The surface this binder covers, on a ketosteroid isomerase homolog from Mesorhizobium, takes in a helix face, several strands, a short loop and the C-terminal tail. It mixes exposed hydrophobic side chains with charged ones.

Target sequence: MSSFAEFMERREAAAEAYVRGRSDKVEAMASETEPSTFFGPDGKVLAGRSAIVASYQAGASRFGSDGESRLDVMQSAEGGDIAYWCGIQRAIVEMDGKAVPMNLRVTELFRREDGDWRLVHRHADFLRE

The starting minibinder, 63 residues long: MLIGIILTEDGKEIRILLERNDDGEYDYVVKYMGKERRVDADADNSMYAILDLIAEVLSEDDD

All structures and outcomes here come from computation, and no affinity has been measured.

At the start, the binder's first strand pairs with the target's tail at Leu127 and Glu129. Its helix lies across target Asp42, Arg62, Phe63 and Met102. Every replacement is made in the binder, on the best design so far, which I call the baseline.

Given Leu2Trp, Ile3Glu and Ala41Asp, the model expects greatly diminished binding. In the baseline, the backbones of binder Leu2 (first strand) and Ala41 (a loop) hydrogen-bond to target Arg128 and Lys44 respectively, while binder Ile3 only grazes the target. The mutant cannot be placed reliably, so there are no new contacts to show which replacement is responsible.

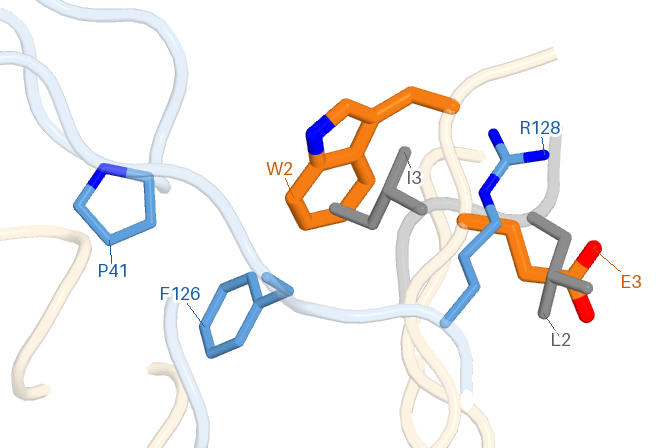
Leu2Trp and Ile3Glu laid onto the earlier pose near target Pro41, Phe126 and Arg128, with old side chains gray, new ones orange and target residues blue. The close-ups each come from a single predicted structure, whose polar contacts are dashed; a bond that most other predictions lack is treated as absent in the text.

Against the baseline, Leu7Arg with Met47Phe is predicted to make a better binder. On the helix, Phe47 keeps methionine's contacts with target Pro41, Asp42 and Met102 and also reaches Phe126. On the first strand, Arg7 gives up most of leucine's contact with target Glu129. Aromatic packing is the likelier source of the gain, though the replacements are not separated. Both carry forward.

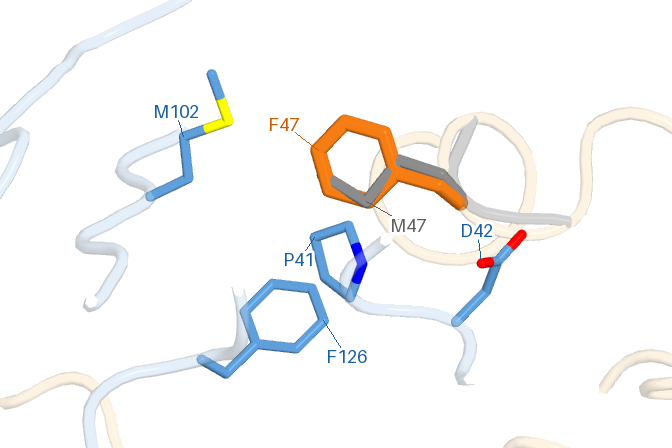
Met47Phe among target Pro41, Asp42, Met102 and Phe126.

Ile5Glu with Phe47Met produces looser predicted binding than the baseline. Binder Glu5 keeps the strand pairing and still rests against target Arg128, but the restored methionine loses the ring's packing with target Asp42 and Phe126. That again suggests a preference for phenylalanine, although the glutamate may have its own cost.

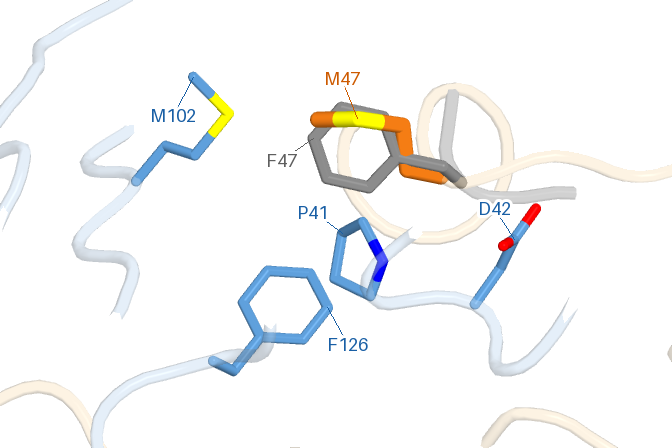
Phe47Met beside target Pro41, Asp42, Met102 and Phe126.

With Ile5Met alone, the model expects essentially unaltered binding. The side chain shifts from target Arg128 to Glu129, and the backbone hydrogen bonds to the tail survive. This strand position seems to work mainly through its backbone. The baseline keeps isoleucine.

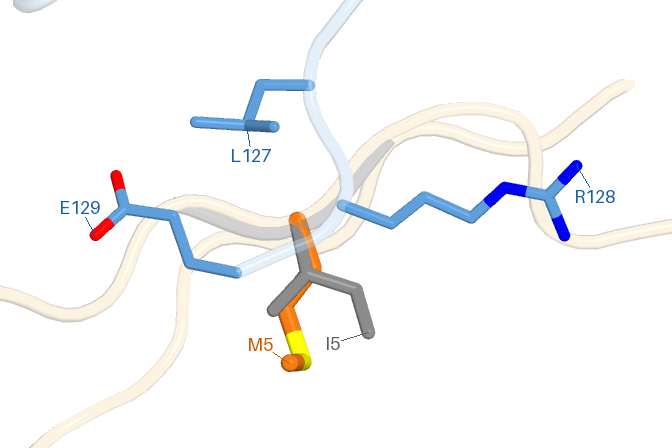
Ile5Met alongside target Leu127, Arg128 and Glu129.

Ile3Val with Gly4Tyr is predicted to give a poorer binder. Both original residues only brush the target's tail region. The new tyrosine lies against target Phe126, but binder Val3 has no lasting contact, and binder Ile5 loses both its backbone pairing and its packing with target Arg128. A large ring in place of glycine may push the strand away from its partner.

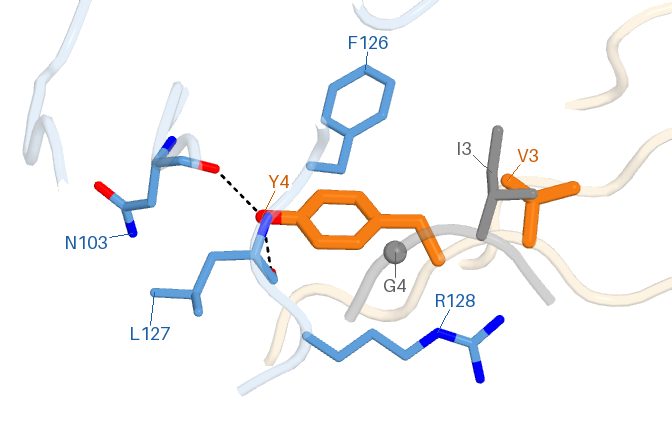
Gly4Tyr and Ile3Val near target Asn103, Phe126, Leu127 and Arg128.

Arg7Gln with Ile54Met produces roughly equivalent binding in the model. Binder Gln7 hydrogen-bonds with target Glu129, which arginine hardly reaches. On the helix, Met54 sits against target Val100 as isoleucine does, and binder Leu58 joins it there. The added contacts bring no clear gain, perhaps because bonds to an exposed chain end compete with water. Neither replacement is kept.

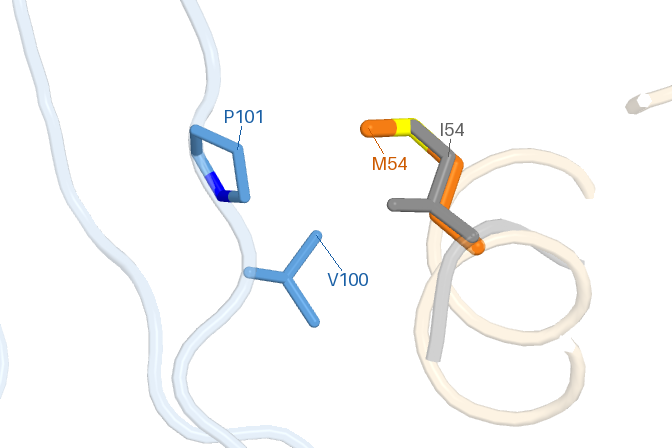
Ile54Met next to target Val100 and Pro101.

Given Tyr28Lys, Asp52Tyr and Ser59Tyr, expected binding is about the same. Lys28, on the binder's third strand, loses tyrosine's hydrogen bond and packing with target Asp42. On the helix, Tyr52 trades a salt bridge with target Arg62 for packing against Arg62 and Met95, while binder Tyr59 extends from target Lys98 to Ala99. Gains and losses may cancel, and the baseline stands.

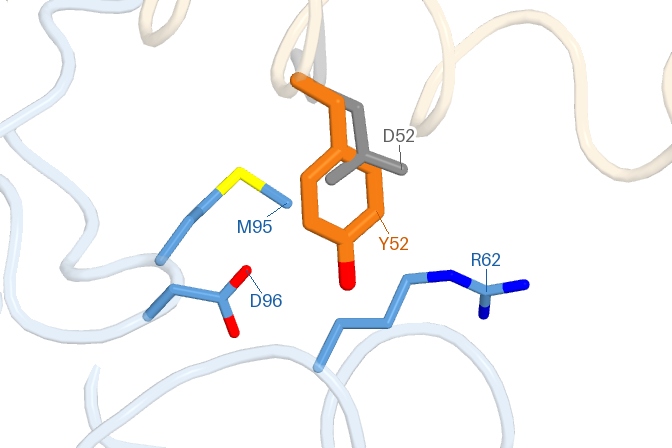
Asp52Tyr with target Arg62, Met95 and Asp96.

Gly4Glu, Ala43Gln and Tyr48Leu are predicted to leave a far poorer binder, with no dependable pose. In the baseline, binder Tyr48 hydrogen-bonds to target Tyr18 and the Ser55 backbone, and lies against target Gly59 and Phe63. A leucine side chain cannot make those bonds. However, the mutant also changes the strand glycine and a loop residue whose backbone bonds to target Lys44, so the cause remains open.

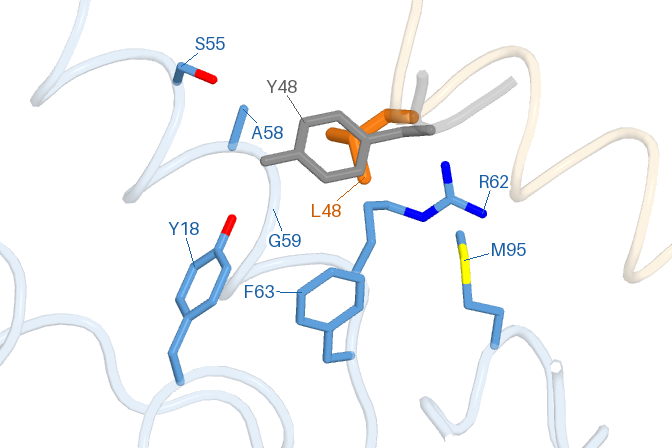
Tyr48Leu facing target Tyr18, Ser55, Gly59 and Phe63.

Ile5Lys, Tyr48His and Leu51Trp together produce much looser predicted binding, and again the model cannot settle on a placement. Binder Leu51 normally fits against target Phe63 and Met102, where tryptophan may be too large. Histidine lacks tyrosine's reach, and lysine brings positive charge near target Arg128. Any of these could contribute.

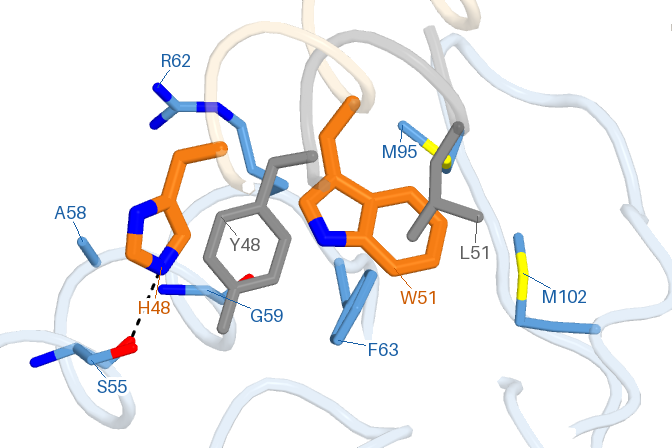
Tyr48His and Leu51Trp near target Ser55, Arg62, Phe63, Met95 and Met102.

Given Ile6Gln alone, the model expects improved binding. Isoleucine at this strand position touches only target Pro101. Glutamine also lies against target Met102, Asn103 and Phe126, and hydrogen-bonds to the backbone of Met102 and Asn103 and to the Asn103 side chain. Its amide probably satisfies polar groups on the target strand that a hydrocarbon cannot. Binder Ile5 loses its backbone bond to target Glu129, but the balance is favorable and Gln6 joins the baseline.

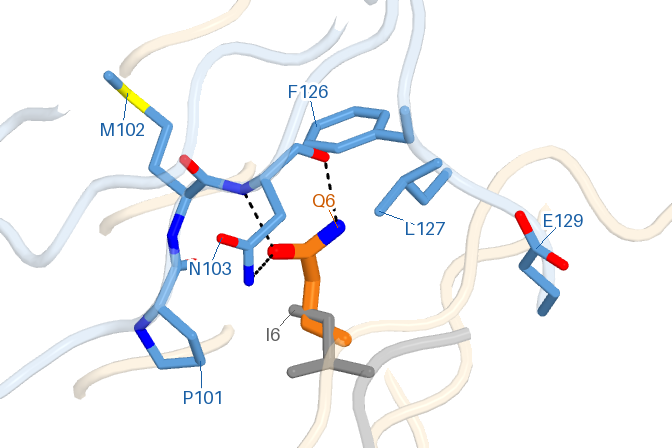
Ile6Gln with target Pro101, Met102, Asn103 and Phe126.

Against that baseline, Ile5Tyr, Gln6Thr and Ala41Glu are predicted to make a poorer binder. The shorter Thr6 loses glutamine's hydrogen bonds and touches only target Pro101, and binder Tyr5 no longer pairs with target Leu127. Binder Glu41 adds packing against target Lys44, apparently too little to offset the losses along the strand.

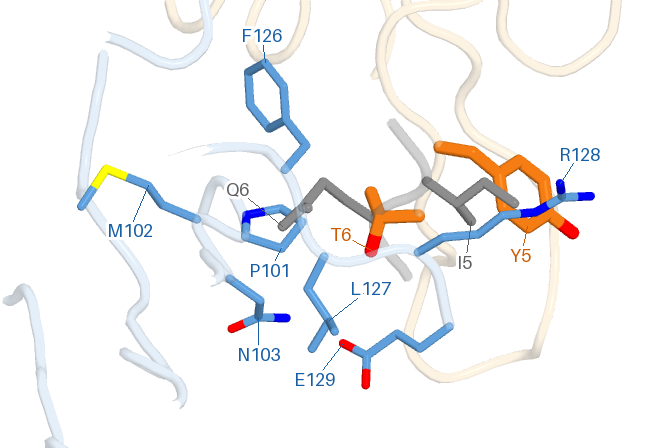
Gln6Thr and Ile5Tyr near target Pro101, Asn103, Leu127 and Arg128.

Asp42Glu, Ala49Glu and Ile54Met in the binder produce tighter predicted binding. On the helix, Glu49 forms a salt bridge with target Arg62, which alanine scarcely reaches, and binder Met54 covers target Pro101 as well as Val100. The binder's loop residue 42 only skims target Lys44 either way. Since Ile54Met brought no clear gain alongside Arg7Gln, the salt bridge is a plausible explanation, but nothing isolates it. All three carry forward.

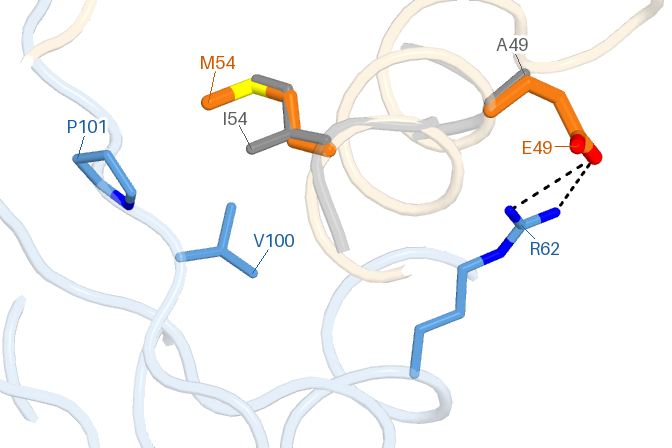
Ile54Met and Ala49Glu with target Arg62, Val100 and Pro101.

With Ile50Thr, Leu51Phe and Ala55Ser, the model expects sharply diminished binding. All three lie on the helix. Thr50 largely lets go of target Phe126, Phe51 exchanges target Phe63 for Phe126, and Ser55 swaps packing against target Met95 for a bond to its backbone. Binder Ser46 and Phe47 also lose their hydrogen bonds to target Asp42, which suggests that the altered helix face sits less well as a whole.

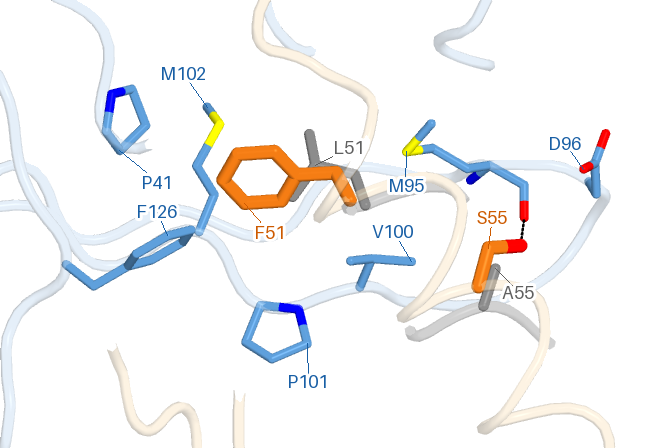
Leu51Phe and Ala55Ser near target Met95, Met102 and Phe126.

Ile5Val, Asp44Glu and Asp63Asn are predicted to leave binding about unchanged. Valine, beta-branched like isoleucine, preserves the pairing with target Leu127 and the contact with Arg128. The other replacements lie in loops with no persistent target contact before or after. A salt bridge appears between binder Asp62 and target Lys98 without clear benefit, and the baseline stays.

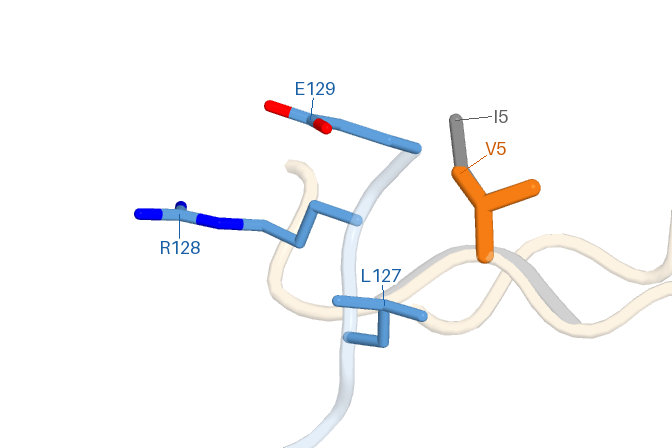
Ile5Val beside target Leu127, Arg128 and Glu129.

Asn45Asp, Asp52Lys and Ser59Asp produce computed binding comparable to the baseline's. Reversing the charge at binder position 52 moves its salt bridge from target Arg62 to Asp96, so either charge seems able to find a partner here. Binder positions 45 and 59 remain marginal contacts, and binder Tyr48 loses its hold on target Ser55 and Ala58. Nothing is carried forward.

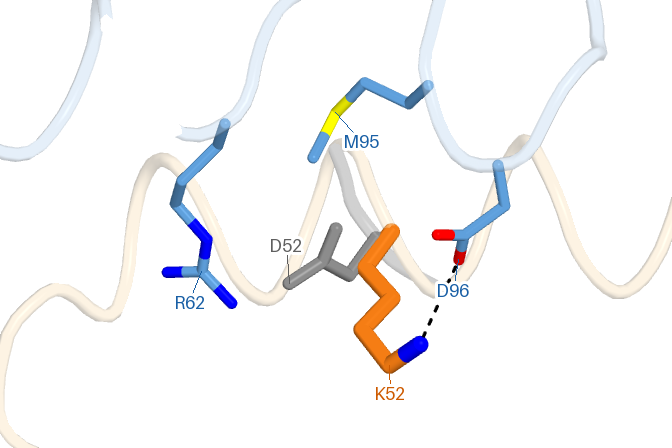
Asp52Lys with target Arg62, Met95 and Asp96.

Given Ile5Val and Leu17Asp, the model expects no real change in binding. Binder Val5 keeps isoleucine's contacts and also pairs with target Glu129, while position 17, on the binder's second strand, stays out of the interface. Extra contact with the very end of the target again seems worth little, and the mutant is set aside.

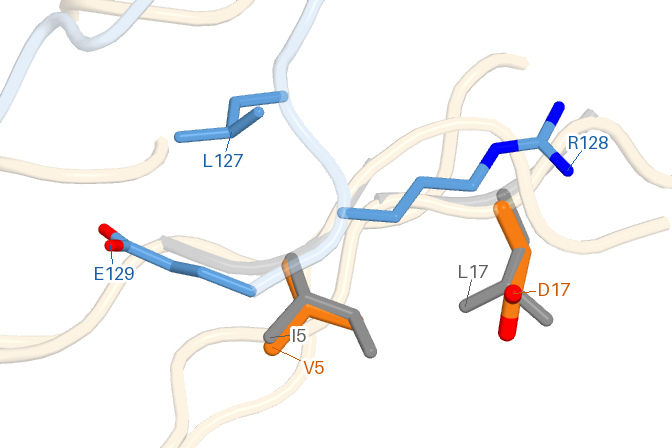
Ile5Val and Leu17Asp, shown with target Leu127, Arg128 and Glu129.

Leu58Phe on its own is predicted to give a poorer binder. Near the end of the binder helix, leucine nestles against target Lys98 and Val100, and its backbone hydrogen-bonds to Lys98. Phenylalanine leaves Lys98 to lie on target Val100 and Pro101, and farther away binder Tyr48 loses contact with target Ala58. The ring may be too bulky to fit without disturbing the helix's seating.

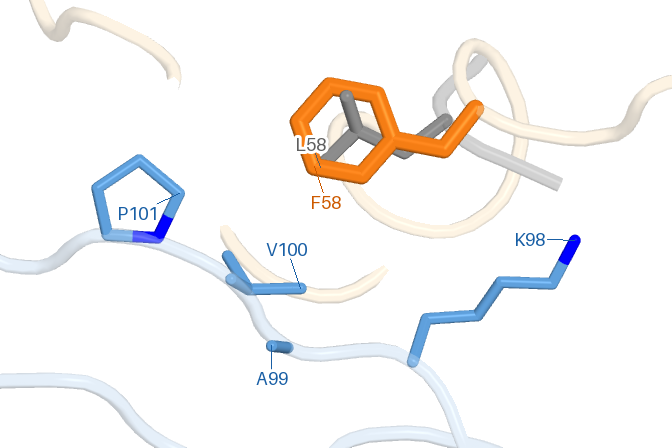
Leu58Phe against target Lys98, Ala99, Val100 and Pro101.

Ile5Val, Leu17Asp and Leu58Ile produce about equivalent predicted binding. Binder Val5 again pairs with target Leu127 and Glu129, binder Asp17 stays clear, and binder Gln6 trades a bond to the target's Asn103 side chain for one to the Leu127 backbone. Binder Ile58 makes only glancing contact, so losing leucine's packing appears tolerable. That points to bulk as phenylalanine's problem. The baseline is retained.

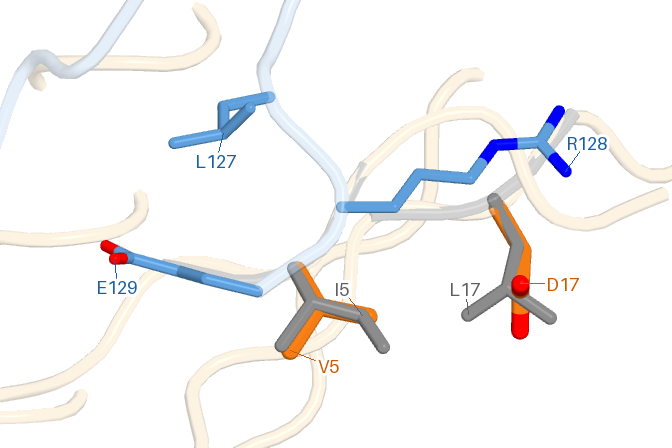
Ile5Val and Leu17Asp in this mutant, with target Leu127, Arg128 and Glu129.

The best design overall carries Ile6Gln, Leu7Arg, Asp42Glu, Met47Phe, Ala49Glu and Ile54Met. It is predicted to bind far better than the start, with a confidently modelled interface.

Its sequence: MLIGIQRTEDGKEIRILLERNDDGEYDYVVKYMGKERRVDAEADNSFYEILDLMAEVLSEDDD

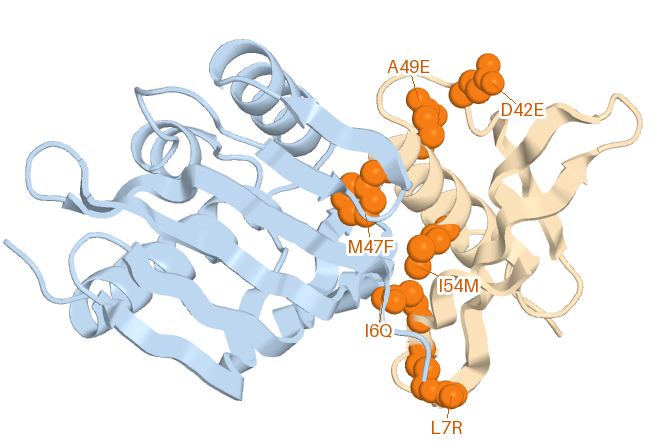
The final complex, with the target pale blue, the binder pale orange and side chains that differ from the start as orange spheres.

For this target, the predictions favor a binder strand paired with target Leu127, beside a closely fitted helix. On the strand, position 5 accepts isoleucine, valine or methionine, and position 6 does best with glutamine bonding to the target strand around Asn103, the only gain traced to a single replacement.

On the helix, the favored design has an aromatic Phe47 reaching target Phe126, and Tyr48 hydrogen-bonded to target Tyr18. Nonpolar, nonaromatic side chains at binder positions 50, 51, 54, 55 and 58 cover the patch formed by target Phe63, Met95, Val100, Met102 and Phe126. An acidic residue at binder position 49 meets target Arg62, while binder position 52 is permissive.

The predictions argue against phenylalanine at binder position 58. With less certainty, because the replacements come in groups, they also argue against replacing binder Gly4 or Tyr48, enlarging Leu51, making positions 50 and 55 polar, or adding bulk and charge at the start of the first strand.